Sequence changes in a nanobody designed against toxin RelE2

The starting design is a 117-residue nanobody (VHH) that sits across the N-terminal strand and neighbouring helices of the toxin RelE2 from Caulobacterales. No binder described here has been made or tested, so all structures and binding effects are computed predictions.

Target sequence: MAQVVWTWRALADLTAIRDYIGQFSPLAAQRMALRLKTAADSLAEYPERGRLATATLRELVVVPPYVIRYYVADGLVHIVRIRHAARL

Starting design: QWQLVESGGGLVQAGGSLRLSCTASGFSVSTYYMGWYRQTAGNEREWVAFIYLGDITEYADSVKGRFTISRDNAKNTVYLQMNSLKPEDTAVYYCAAFNQTTITFSWGQGTPVTVSS

Computed backbone of the complex, before any changes:
Amino acid sequence: MAQVVWTWRALADLTAIRDYIGQFSPLAAQRMALRLKTAADSLAEYPERGRLATATLRELVVVPPYVIRYYVADGLVHIVRIRHAARL
Amino acid sequence: QWQLVESGGGLVQAGGSLRLSCTASGFSVSTYYMGWYRQTAGNEREWVAFIYLGDITEYADSVKGRFTISRDNAKNTVYLQMNSLKPEDTAVYYCAAFNQTTITFSWGQGTPVTVSS
Repeated sequence: MAQVVWTWRALADLTAIRDYIGQFSPLAAQRMALRLKTAADSLAEYPERGRLATATLRELVVVPPYVIRYYVADGLVHIVRIRHAARL
Repeated sequence: QWQLVESGGGLVQAGGSLRLSCTASGFSVSTYYMGWYRQTAGNEREWVAFIYLGDITEYADSVKGRFTISRDNAKNTVYLQMNSLKPEDTAVYYCAAFNQTTITFSWGQGTPVTVSS
């Protein structure tokens, strides 16, 4: 299994999403944040299952409306951004 | 509950070294992402370094090659070794822990570092 490494920016993105949703529903915020974290961490089993967005970046799109951007290098999965699909 | 206590800050001459410590209670540093941030007056906190599971590390460009983050699981402590210090490294340094279950950051109180020219 590959090891998943979250960059600082990706962790900041995740907490910002949680904080934003939390203004409206604390329960929904926790559920969405955990779904995103879990989905990204699941890349440890099949790192290349996300679609190619560039020559080096991949996107996992299984938690709408968010897109998880990552790349695979040196046996590691690097989670680099979590973005709302409308802002890509 | 979760507490982080930083120590080791102080005044040092440019080119010198300091080692910061962050002792955790309420959780094990071995099971969570740990990091260091810094803040100057009037500015937002700036990320400095992270240590992930499996002792994988990441550094801000401004500190790569000069700073090293590490942890001692037996002492439940995270370190930041700061070498070749510059005046622009002057800041209050904060220890941070990322709770993967609640998706939140926990912070220490900060330890001030002053690098004189």

Numbering is sequential along each chain and follows no antibody scheme. Residues belong to the binder unless marked as the target's.

CDR2 lies against the strand, where Y52 and L53 hydrogen-bond to target W6 and Q3, respectively. Framework residues Y37 and W47 meet target W8, while Y33, F50, F98 and F105 gather around target L11. In CDR3, I103 rests among the target's helical residues L14, T15, R18, A33 and K37. Each mutant is built from and compared with the reference, the best design up to that point.

(1) The Y52V+E58T+I103E mutant is predicted to bind worse than the starting design. It cannot be placed reliably on the target, so its contacts are unknown. Putting a charge at the closely packed position 103 may be costly, but that effect cannot be separated from shortening two CDR2 side chains near target W6.

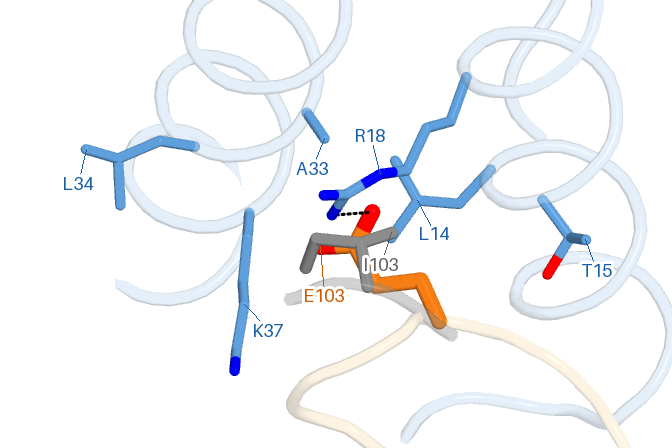
I103E beside target L14, T15, R18, A33 and K37, with the old side chain gray, the new one orange and target residues blue. Here and below, any dashes link polar atoms that lie close in one sampled model; a bond that most other predictions lack is treated as absent in the text.

(2) F105N is probably a worse binder, according to the prediction. The CDR3 phenylalanine covers target L11 and T15, whereas the mutant has no dependable pose. A small polar amide plausibly replaces that nonpolar contact poorly.

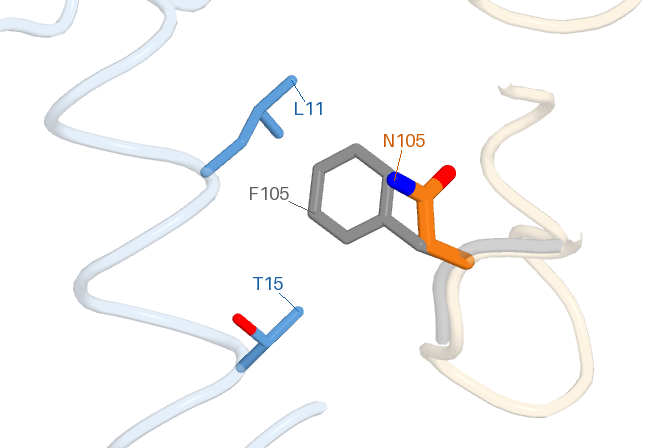
F105N, laid onto the earlier design's pose, with target L11 and T15.

(3) With Y33F+Q100E+F105L, the modelled grip on the target loosens. In the reference, Y33 contacts target W6 and L11, Q100 meets target K37, and F105 covers target L11 and T15. Glutamate could in principle pair with the lysine, but no reliable arrangement emerges to support this or single out a cause.

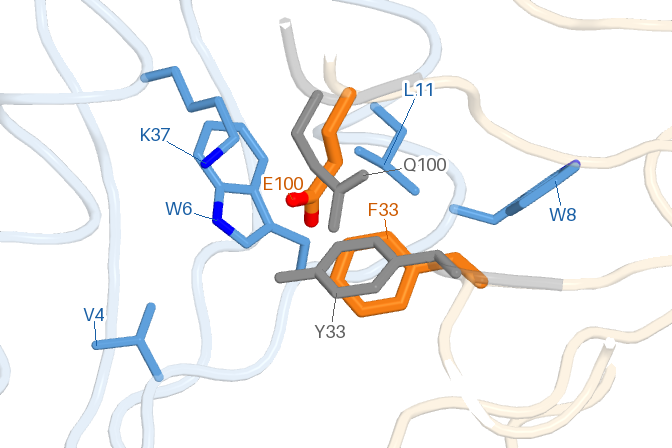
Y33F and Q100E with target W6, L11 and K37.

(4) The L53R mutant is predicted to bind better and becomes the reference. This CDR2 position hydrogen-bonds to target Q3 through its backbone both before and after, so the contacts do not explain the gain.

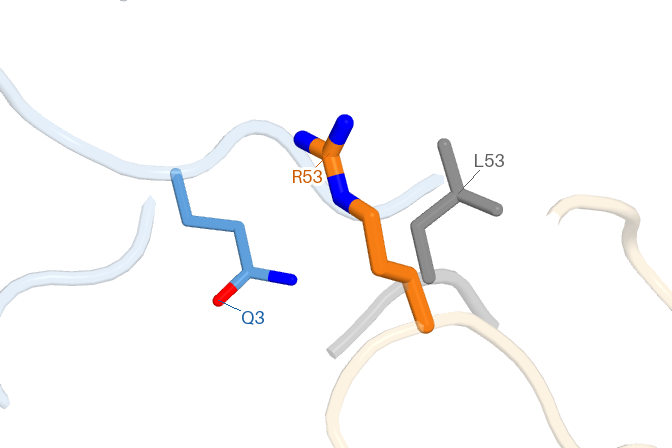
L53R beside target Q3.

(5) R53M+Q100Y+F105H is computed to be a far worse binder, with no trustworthy placement. It removes the newly favorable arginine, adds a bulky ring near target K37 and puts a more polar ring where F105 meets target L11 and T15. Any of these could contribute.

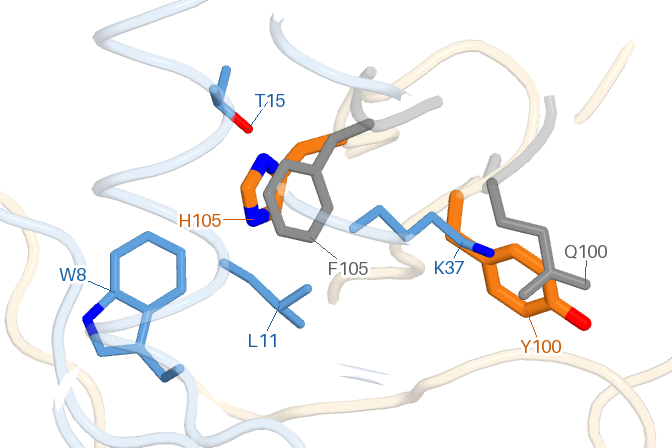
Q100Y and F105H with target L11, T15 and K37.

(6) The predicted grip of Y33W+F50M+F98I loosens greatly. All three original rings contact target L11, and Y33 also hydrogen-bonds to the backbone of target W6. Reshaping them together may disrupt this hydrophobic cluster, although the mutant's pose is too uncertain to show how.

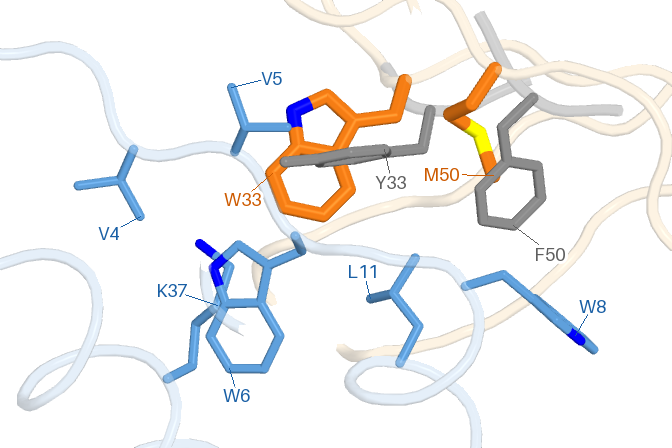
Y33W and F50M with target W6, W8 and L11.

(7) The G54L mutant is expected to bind about as well as the reference and is not retained. Leucine gives this CDR2 position a contact with target Q3 that glycine lacks, but nonpolar packing against this polar residue appears to add little.

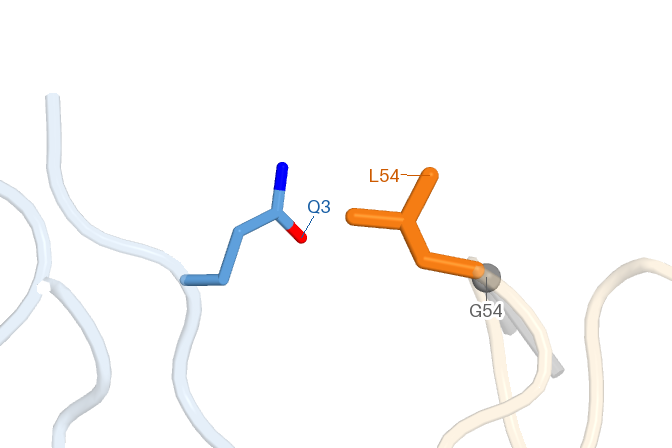
G54L beside target Q3.

(8) Y52Q is probably a better binder in the model and is carried forward. In the current reference, tyrosine lies against target V5 but lacks its initial hydrogen bond to the backbone of target W6. Glutamine keeps the packing and restores that bond, suggesting that a flexible amide suits the strand's available backbone groups.

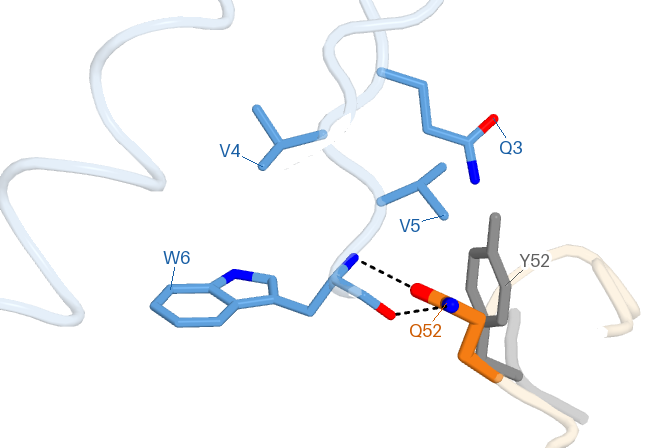
Y52Q with target Q3, V4, V5 and W6.

(9) With G54R+T101I+T104V, the computed grip weakens. R54 gains contact with target Q3, position 101 keeps its backbone hydrogen bond to target Q30, and V104 only grazes target R18, against which threonine rests. That reduced contact may matter, but no change is isolated.

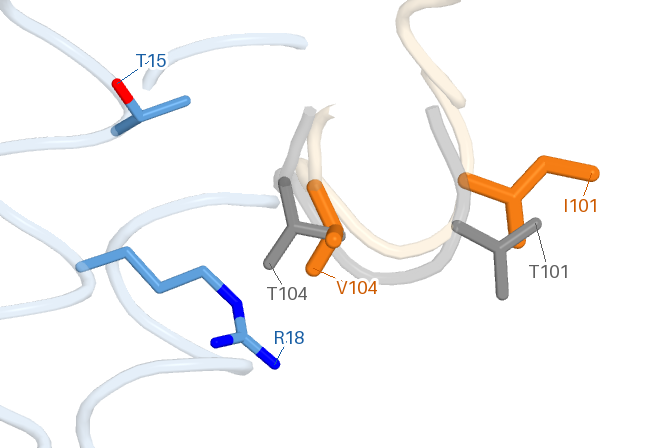
T101I and T104V with target T15 and R18.

(10) The S28T mutant is predicted to bind about the same, and the reference stands. Neither residue at this CDR1 position touches the target consistently, which fits an added methyl group having little effect.

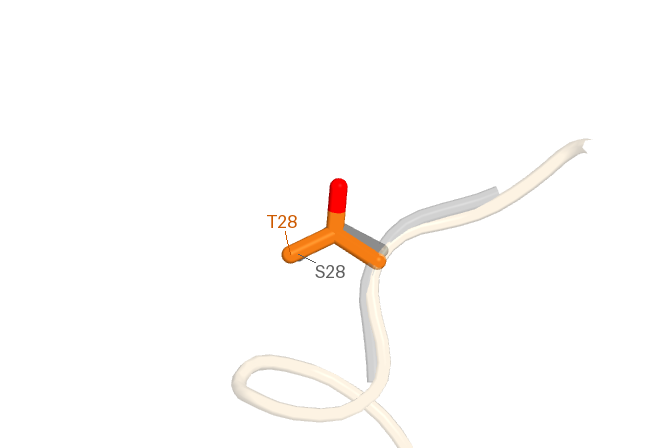
S28T, with no target residue close enough to draw.

(11) Y33I+F98I+F105V is probably neutral for predicted binding and is not kept. The smaller aliphatic side chains give up most of the rings' contact with target W6, L11 and T15. T101 also loses its bond to target Q30, and I103 its contact with target A33. New interactions may compensate: R53 settles against target Q3, and the I103 backbone hydrogen-bonds to target R18.

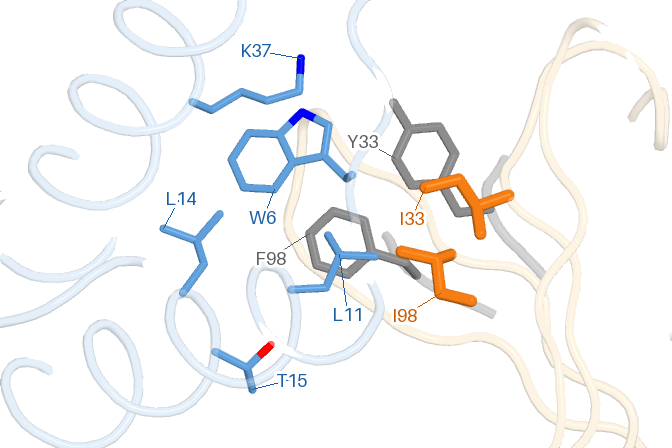
Y33I and F98I with target W6, L11 and T15.

(12) The modelled grip of M34I+G54L+T104S tightens, making it the reference. Position 34 has no stable target contact before or after, L54 only brushes target Q3 and L76, and S104 trades packing against target R18 for a marginal contact with target T15. Meanwhile, R53 exchanges its backbone bond to target Q3 for a hydrogen bond to the backbone of target V4. The benefit may be an indirect adjustment of the loops and cannot be assigned to one change.

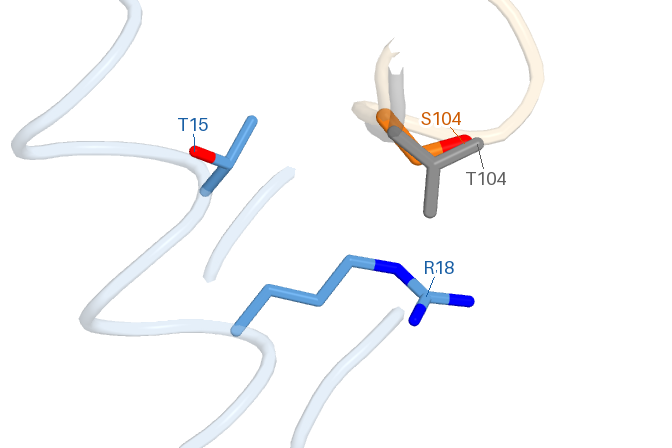
T104S with target T15 and R18.

(13) S28T, made on this new reference, is again predicted to bind about the same and is set aside. Position 28 still lies outside the interface with either side chain.

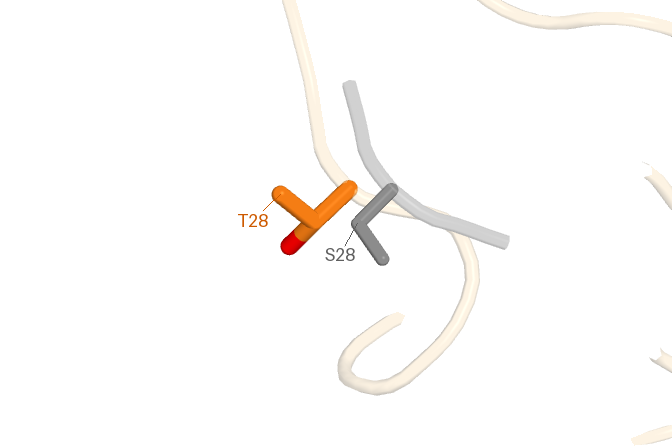
S28T, with no target residue within drawing distance.

(14) E58K is probably a worse binder, as modelled. The CDR2 glutamate lies against target T7 and hydrogen-bonds to the backbone of target W8, and lysine keeps neither interaction. A likely reason is that a carboxylate can accept a bond from a backbone NH, whereas an ammonium group cannot. Added contact between L54 and target Q3 does not make up the difference.

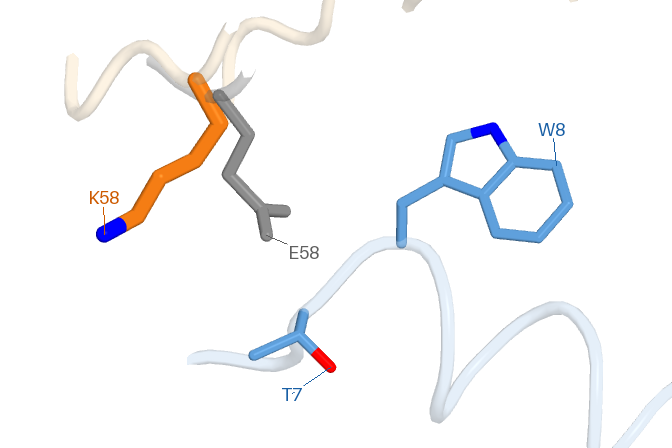
E58K with target T7 and W8.

(15) With Y33F+R53S+Q100R, the predicted grip loosens sharply. Each position loses a hydrogen bond: 33 to the backbone of target W6, 53 to the backbone of target V4, and 100 to target K37. F33 and R100 preserve their packing, but arginine brings a like charge beside the lysine, and F98 loses contact with target T15. The combined polar losses plausibly account for the decline.

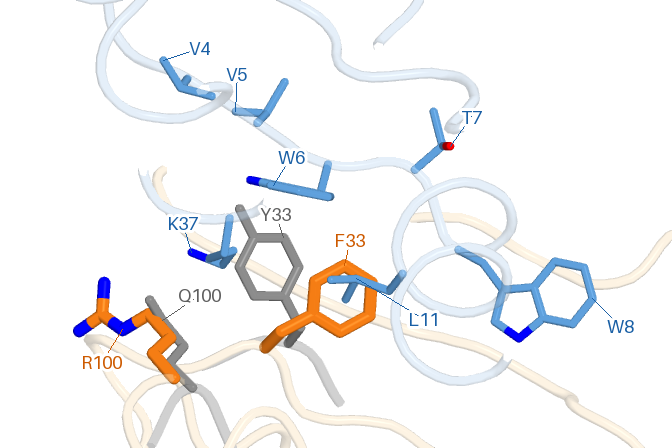
Y33F and Q100R with target W6, L11 and K37.

(16) The Y32N+Y33F+F98L mutant is predicted to bind better and is adopted. Position 32 stays off the interface, F33 packs against target W6 and L11 without tyrosine's hydrogen bond, and L98 only skims target L11 and T15. L54 gains contact with target Q3 and the I103 backbone bonds to target R18, while the bonds from R53 to target V4 and T101 to target Q30 disappear. This mixed exchange does not clearly explain the gain, but the hydroxyl at 33 appears dispensable here.

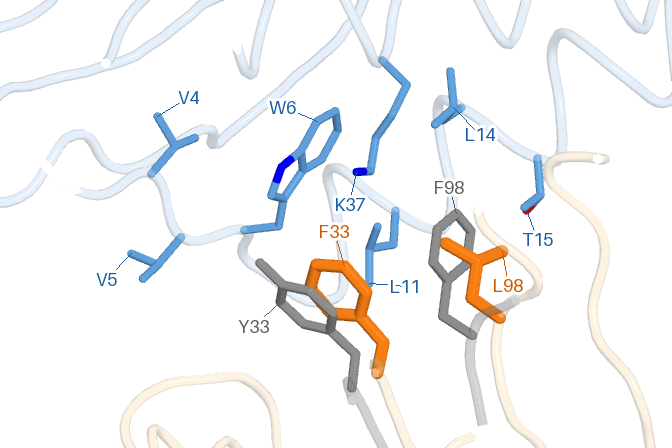
Y33F and F98L with target W6, L11 and T15.

(17) R53L+T101G+F105L is expected to be a worse binder. L53 stays against target V5 but lacks the hydrogen bond that R53 now makes to target Q3, and L105 loses phenylalanine's contact with target T15. Position 101 remains marginal near target Q30 and L34, though glycine may make the loop more flexible. Together these effects may outweigh a new contact between F33 and target K37.

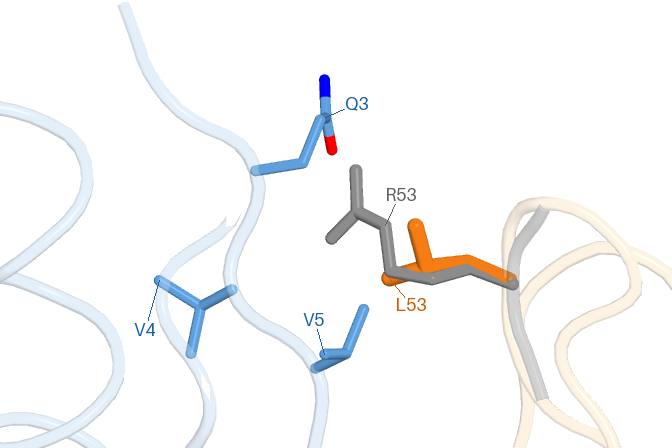
R53L with target Q3, V4 and V5.

(18) The computed grip of F33W loosens. Tryptophan keeps the contacts with target W6 and L11 and also reaches target K37, so lost contact is not the explanation. The larger ring may fit this site less comfortably.

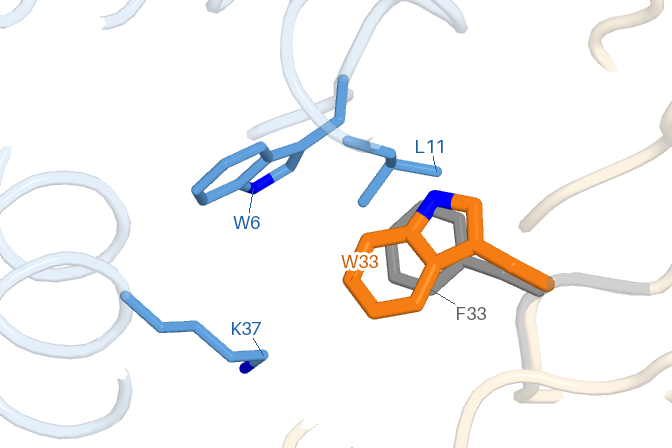
F33W with target W6, L11 and K37.

The best design overall is mutant 16, which carries Y32N+Y33F+M34I+Y52Q+L53R+G54L+F98L+T104S. It is predicted to bind far better than the starting design, and its interface is modelled with moderate confidence.

Final design: QWQLVESGGGLVQAGGSLRLSCTASGFSVSTNFIGWYRQTAGNEREWVAFIQRLDITEYADSVKGRFTISRDNAKNTVYLQMNSLKPEDTAVYYCAALNQTTISFSWGQGTPVTVSS

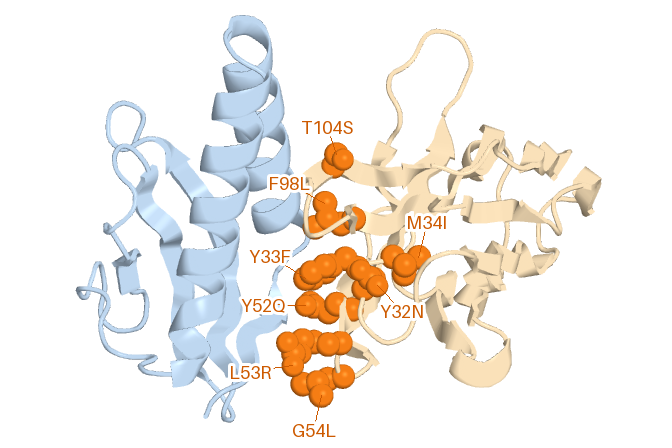
The whole final complex, with the target pale blue, the binder pale orange and side chains that differ from the start as orange spheres.

Along the N-terminal strand of RelE2 and just beyond it, the predictions favor hydrogen-bonding side chains in CDR2: glutamine at 52 for the backbone of target W6, arginine at 53 near target Q3, and glutamate at 58 for the backbone of target W8. Single changes support all three residue choices. The adjacent nonpolar surface is met by aromatic rings, with W47 and F50 on target W8 and F33 on target W6 and L11. On the helices, the favored design places Q100 in a hydrogen bond with target K37, hydrophobic I103 among target L14, R18, A33 and K37, F105 on target T15, and the CDR3 backbone against target R18.

The predictions disfavor lysine at 58, tryptophan at 33 and asparagine at 105. Charged residues at 100 or 103 also fare poorly, though only combined changes support this. Smaller nonpolar residues at 33, 98 and 105 can be tolerated together, and extra contact alone does not reliably improve predicted binding.